Biochemist: The target is a dynein light chain from Prymnesiaceae: MEDDGEDGAFDVAAVKATIIKICKALLMGGVTNDVAVPFQHAKVGQWTTTIVENTLKELAIANGDAAKNGQQKYKYVVNAHLQQKVGAGLVTACATYGEKATDGIACVKWESEAIQIMVVVYGIAV

The starting antibody Fv, numbered sequentially along each chain, is: VH: EVQLVESGGGLVQPGGSLRLSCAASGFAFEYYYIHWVRQAPGKGLEWVASIRAIDGRISYADSVKGRFTISADTSKNTAYLQMNSLRAEDTAVYYCARSHSLSKGRRRILDYWGQGTLVTVSS VL: DIQMTQSPSSLSASVGDRVTITCRASQSISNRLAWYQQKPGKAPKLLIYSASTLESGVPSRFSGSRSGTDFTLTISSLQPEDFATYYCQQSRSSPLTFGQGTKVEIK

Structural biologist: Every structure and outcome here is computed, not measured.

Biochemist: Heavy-chain Ile54 rests against target Ala17 and Lys21, heavy-chain Arg107 meets target Asp7, and light-chain Ser91 has no steady contact. Are p.Ile54Glu, p.Arg107Gly and p.Ser91Thr together likely to strengthen binding?

Structural biologist: No, they probably weaken it, so the starting design remains the current lead. The variant cannot be placed reliably. Losing a nonpolar contact and a positive charge near an acidic loop could both matter.

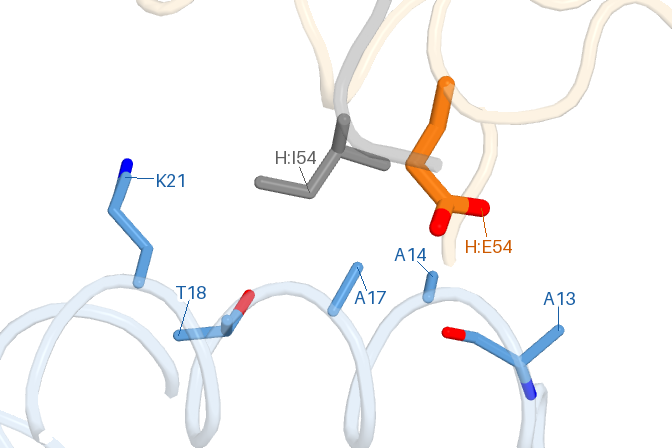
Heavy-chain p.Ile54Glu near target Ala17 and Lys21, with old side chains gray, new ones orange and target residues blue. Only one of the repeated predictions is pictured each time, with dashes for its possible hydrogen bonds; the text goes by what most predictions agree on, which may be fewer bonds.

Biochemist: Heavy-chain Leu102 touches target Asp11, and heavy-chain Lys104 touches target Gly8 and Gln72. What would you expect from p.Leu102Phe with p.Lys104Pro?

Structural biologist: Expect much stronger binding, probably; this becomes the current lead. The pose shifts, setting Phe102 against target Ala14, Val15, Leu59, Ala62 and Asn63, and Pro104 against target Gly8, Lys73 and Tyr74. The ring plausibly suits that largely nonpolar patch between helices, while proline may stiffen the loop. They share the credit.

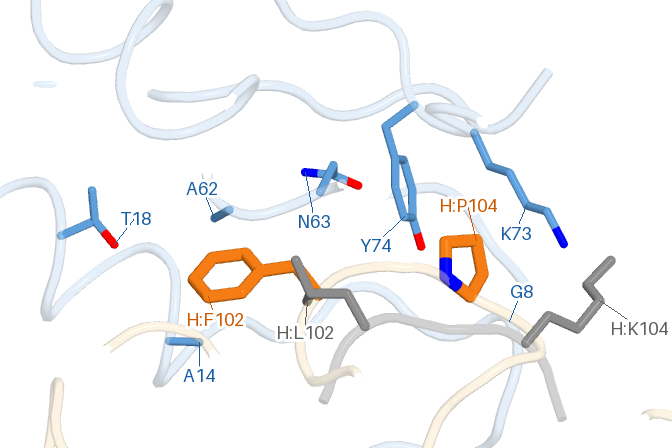
Heavy-chain p.Leu102Phe and p.Lys104Pro with target Ala14, Ala62, Lys73 and Tyr74.

Biochemist: Heavy-chain Ser103 hydrogen-bonds to the backbone of target Asn63, and heavy-chain Arg108 salt-bridges to target Asp7. How would you classify p.Ser103Val with p.Arg108Gly?

Structural biologist: Neutral, by prediction, so neither is kept. In a shifted pose, Val103 lies against target Asn63 and Ala66, while Gly108 has no steady partner. New packing may offset the lost polar contacts.

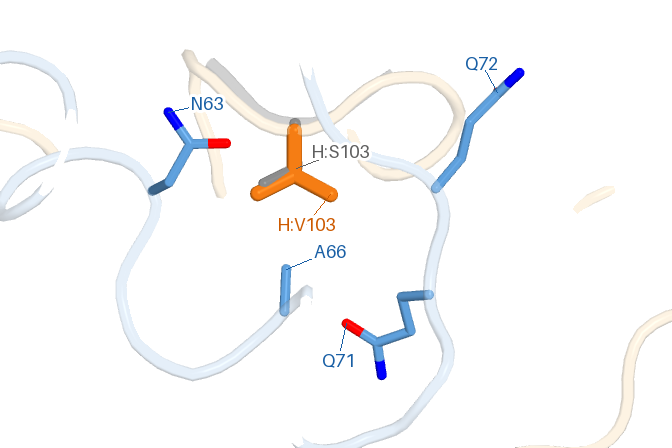
Heavy-chain p.Ser103Val beside target Asn63 and Ala66.

Biochemist: Heavy-chain Tyr31 touches target Thr18, Glu58, Ile61 and Ala62, hydrogen-bonding to target Lys21 and Glu58. Heavy-chain Gly105 and Arg106 graze target Gly8 and Gln71, respectively. With p.Tyr31Phe, p.Gly105Ala and p.Arg106Lys, does the binder hold on differently?

Structural biologist: Yes, its predicted hold is far weaker, with no dependable pose, and the current lead stays. Phenylalanine lacks tyrosine's hydrogen-bonding hydroxyl, a plausible cause, though the loop edits may contribute.

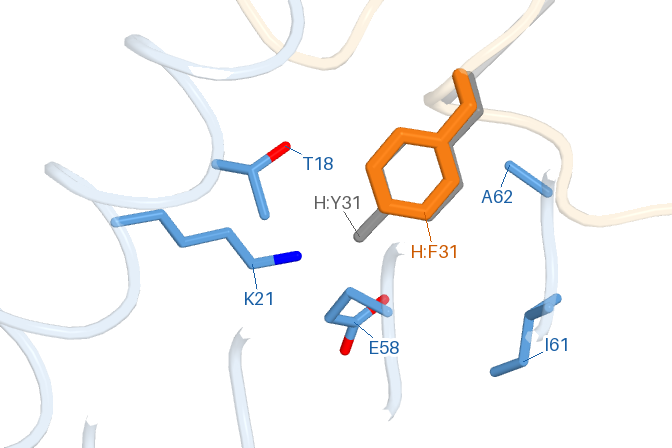
Heavy-chain p.Tyr31Phe near target Lys21 and Glu58.

Biochemist: Heavy-chain Tyr33 brushes target Asp3, while heavy-chain Phe102 sits between the target helices and Pro104 reaches target Lys73 and Tyr74. Do p.Tyr33Phe, p.Phe102Leu and p.Pro104Lys give tighter binding than the current lead?

Structural biologist: No, far looser in the model, so they are dropped. Phe33 has no steady contact, Leu102 returns to target Asp11, and Lys104 to target Gly8 and Gln72. That supports the value of the phenylalanine and proline pair without separating them.

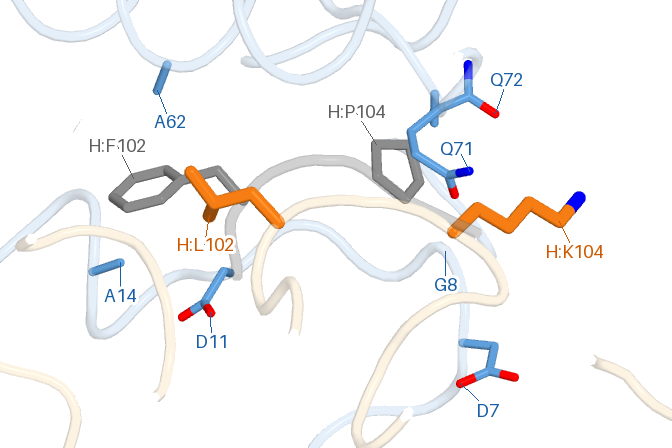
Heavy-chain p.Phe102Leu and p.Pro104Lys with target Gly8, Asp11, Ala14 and Gln72.

Biochemist: Heavy-chain Arg57 hydrogen-bonds to the backbone of target Asp3, heavy-chain Arg98 salt-bridges to target Asp65, and heavy-chain Asp111 lacks a steady partner. Are p.Arg57Leu, p.Arg98Lys and p.Asp111Glu likely to strengthen binding?

Structural biologist: No, they are probably neutral, and the current lead stands. Leu57 leans on target Glu2 and Asp3; Lys98 and Glu111 make no steady contact. Heavy-chain Gly105 and Arg107 gain contacts with target Asp7, perhaps compensating.

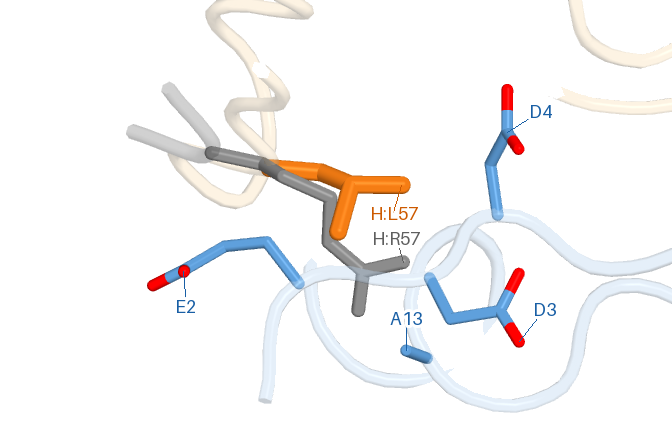
Heavy-chain p.Arg57Leu beside target Glu2 and Asp3.

Biochemist: Heavy-chain Tyr31 bonds to target Lys21 and Glu58, while heavy-chain Tyr33 and Ser101 skim target Asp3 and Asp11, respectively. What would you expect from p.Tyr31Lys, p.Tyr33Leu and p.Ser101Arg?

Structural biologist: Expect much weaker binding, likely, so none is kept. No trustworthy pose emerges. Lysine may be a poor substitute for the ring's broad surface, and arginine could crowd the loop.

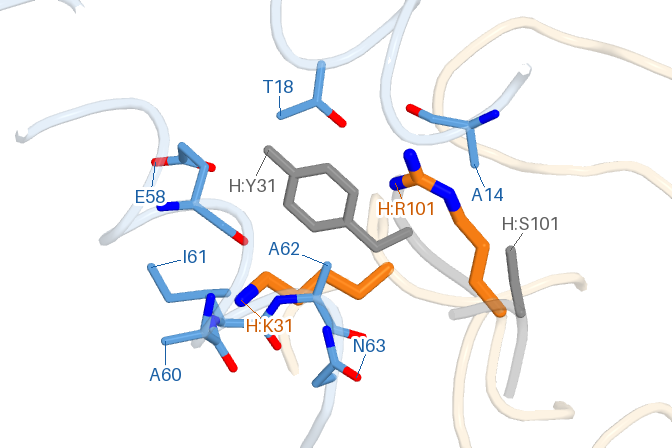
Heavy-chain p.Tyr31Lys and p.Ser101Arg laid onto the earlier design's pose, with target Ala14, Glu58 and Ala62.

Biochemist: Heavy-chain Arg52 salt-bridges to target Asp11 and touches target Ala14. Heavy-chain Tyr31 lies on the target helices, and heavy-chain Arg106 grazes target Gln71. How would you classify p.Tyr31Pro, p.Arg52Asn and p.Arg106Leu?

Structural biologist: Strongly affinity-reducing, by prediction, and not carried forward. The placement is uncertain, but proline cannot supply tyrosine's hydrogen bonds, and asparagine cannot form a salt bridge. Either loss might explain it.

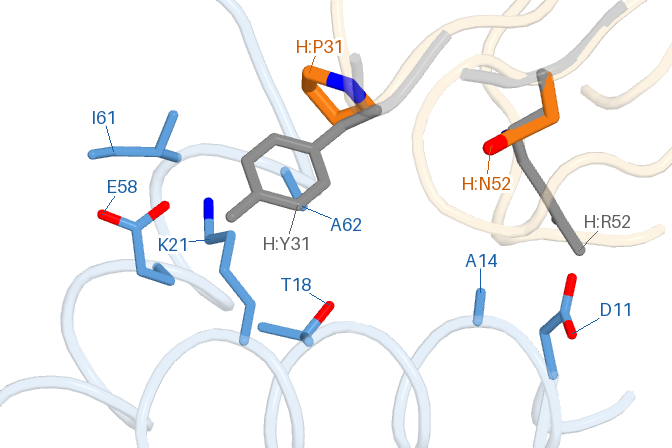
Heavy-chain p.Tyr31Pro and p.Arg52Asn laid onto the earlier design's pose, with target Asp11, Lys21 and Glu58.

Biochemist: Heavy-chain Glu30 salt-bridges to target Lys21 near the like-charged target Glu58. Light-chain Asn31 has no steady contact. Do p.Glu30Asp and p.Asn31Lys change the hold?

Structural biologist: Yes, the modelled hold falls sharply, with no reliable pose, so the current lead stays. Aspartate keeps the charge but may be too short to reach target Lys21 comfortably. The edits aren't separated here.

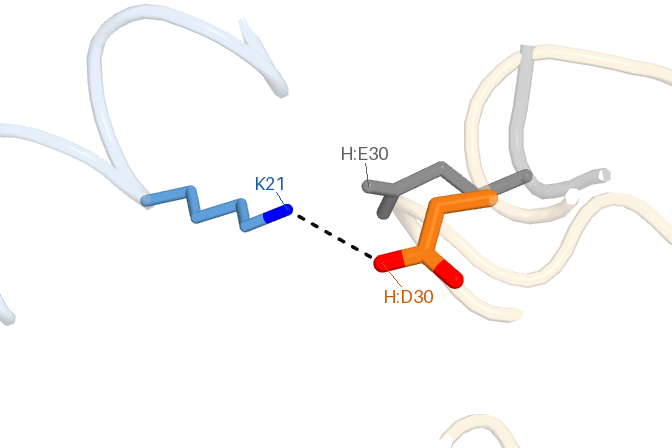
Heavy-chain p.Glu30Asp beside target Lys21.

Biochemist: Heavy-chain Tyr31 bonds to target Lys21 and Glu58, heavy-chain Ser103 bonds to target Asn63's backbone, and heavy-chain Asp111 has no steady partner. Do p.Tyr31Glu, p.Ser103Pro and p.Asp111Ser tighten binding?

Structural biologist: No, predicted binding is far looser, and they are set aside. Without a convincing pose, I can only infer that glutamate might repel target Glu58, or that consecutive prolines distort the loop.

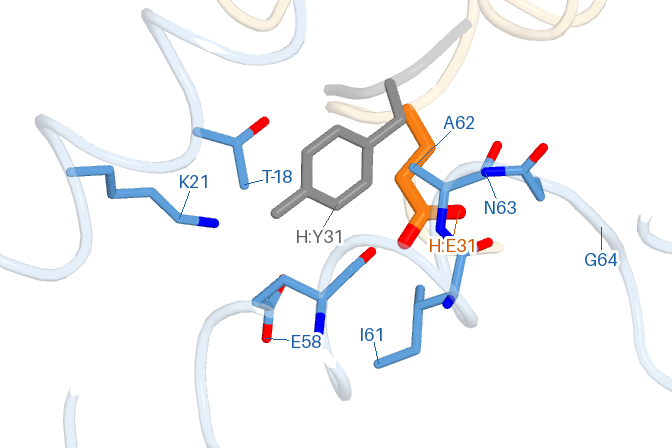
Heavy-chain p.Tyr31Glu laid onto the earlier design's pose, near target Lys21 and Glu58.

Biochemist: Heavy-chain His100 brushes target Asn63 and Gly64, heavy-chain Ser103 bonds to target Asn63's backbone, and light-chain Asn31 has no steady contact. Are p.His100Asn, p.Ser103Val and p.Asn31Lys likely to strengthen binding?

Structural biologist: Yes, likely, and this becomes the current lead. The pose shifts: Asn100 hydrogen-bonds to target Ala62's backbone, Val103 meets target Asn63 and Ala66, and heavy-chain Ser101 bonds to target Asp11. The loop may seat better, though no edit is isolated. Light-chain Lys31 has no steady contact, and its presence here points to heavy-chain p.Glu30Asp as the earlier problem.

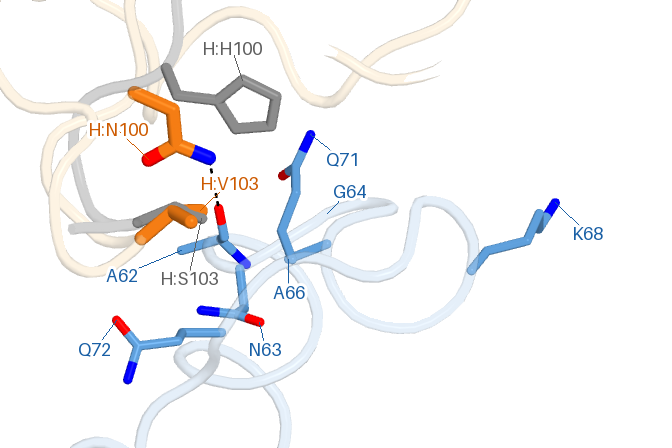
Heavy-chain p.Ser103Val and p.His100Asn with target Ala62, Asn63 and Ala66.

Biochemist: Heavy-chain Tyr31 still lies on the target helices. Light-chain Tyr49, in the framework, grazes target Gln71, and light-chain Arg92 salt-bridges to target Asp7. What would you expect from p.Tyr31Gly, p.Tyr49Lys and p.Arg92Pro?

Structural biologist: Expect far weaker binding, likely, leaving the current lead in place. No pose is credible. Removing both the ring and a charge partner for the acidic loop probably costs too much.

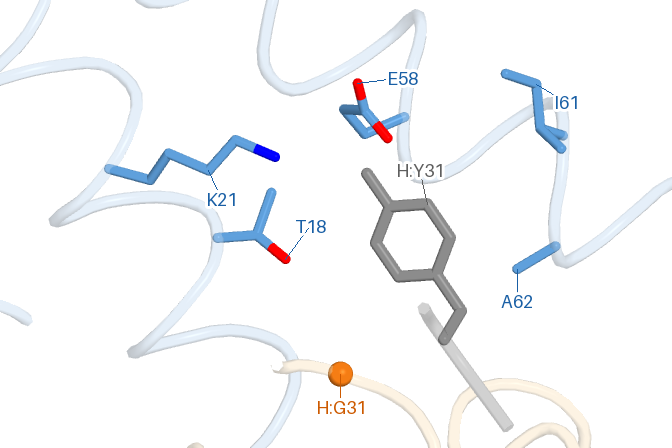
Heavy-chain p.Tyr31Gly near target Thr18, Glu58 and Ile61.

Biochemist: Heavy-chain Asn100 bonds to target Ala62's backbone, and light-chain Tyr49 skims target Gln71. How would you classify p.Asn100Leu with p.Tyr49Phe?

Structural biologist: Neutral in the prediction, so neither is adopted. Leu100 rests against target Asn63, and Phe49 against target Gln71. Packing seems able to replace the asparagine's hydrogen bond.

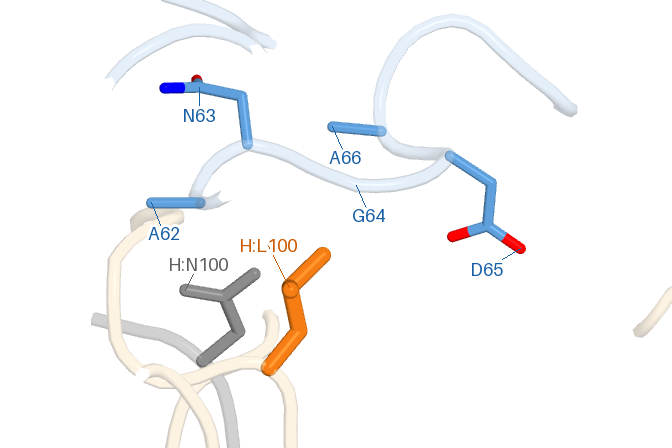
Heavy-chain p.Asn100Leu beside target Ala62 and Asn63.

Biochemist: Heavy-chain Tyr31 bonds to target Lys21 and Glu58, heavy-chain Tyr32 grazes target Gly64, and heavy-chain Pro104 touches target Gln72, Lys73, Tyr74 and Ala125. Do p.Tyr31His, p.Tyr32Arg and p.Pro104Lys change the hold?

Structural biologist: Yes, the predicted hold is much weaker, so they are dropped. In a shifted pose, His31 bonds to target Thr18 and Glu58 but loses target Lys21, Ile61 and Ala62. Arg32 has no steady partner, and Lys104 meets only target Gly8. Reduced packing at both sites is a plausible cause.

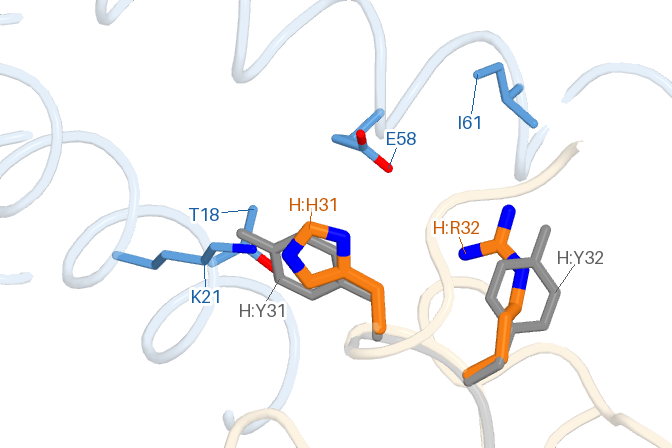
Heavy-chain p.Tyr31His and p.Tyr32Arg, with the old binder laid onto the new pose, near target Thr18 and Glu58.

Biochemist: Which design is best overall?

Structural biologist: The one carrying heavy-chain p.His100Asn, p.Leu102Phe, p.Ser103Val and p.Lys104Pro with light-chain p.Asn31Lys. It is predicted to bind far better than the start, with moderate confidence in its interface: VH: EVQLVESGGGLVQPGGSLRLSCAASGFAFEYYYIHWVRQAPGKGLEWVASIRAIDGRISYADSVKGRFTISADTSKNTAYLQMNSLRAEDTAVYYCARSNSFVPGRRRILDYWGQGTLVTVSS VL: DIQMTQSPSSLSASVGDRVTITCRASQSISKRLAWYQQKPGKAPKLLIYSASTLESGVPSRFSGSRSGTDFTLTISSLQPEDFATYYCQQSRSSPLTFGQGTKVEIK

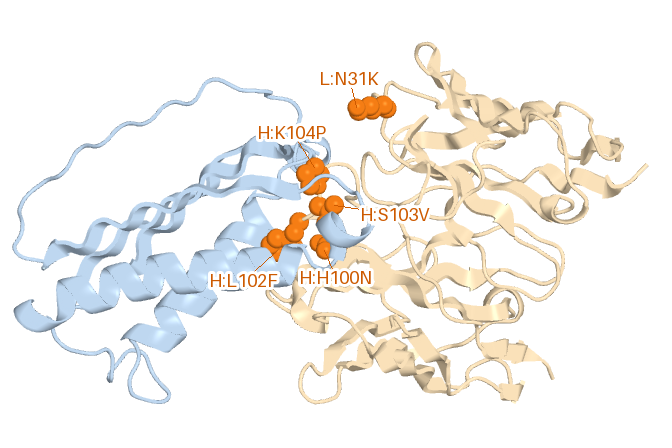
The whole final complex, target pale blue and binder pale orange, with side chains that differ from the start as orange spheres.

Biochemist: What does this target want from a binder?

Structural biologist: The predictions favor an aromatic ring at heavy-chain 102, against target Ala14, Val15, Leu59 and Ala62, paired with proline at heavy-chain 104 beside target Lys73 and Tyr74. They favor tyrosine at heavy-chain 31, offering both packing and hydrogen bonds; every variant replacing it fares far worse, though always alongside other edits. Heavy-chain Glu30 appears to need its reach toward target Lys21, and heavy-chain Ile54 supplies nonpolar contact with target Ala17.

The target's acidic Glu6, Asp7 and Asp11 suit arginines, notably heavy-chain Arg52 and Arg107 and light-chain Arg92. Heavy-chain 57, 98, 100 and 108 look more tolerant, and heavy-chain 103 accepts serine or valine. The predictions argue against replacing heavy-chain Tyr31, shortening Glu30 or undoing the Phe102 and Pro104 pair.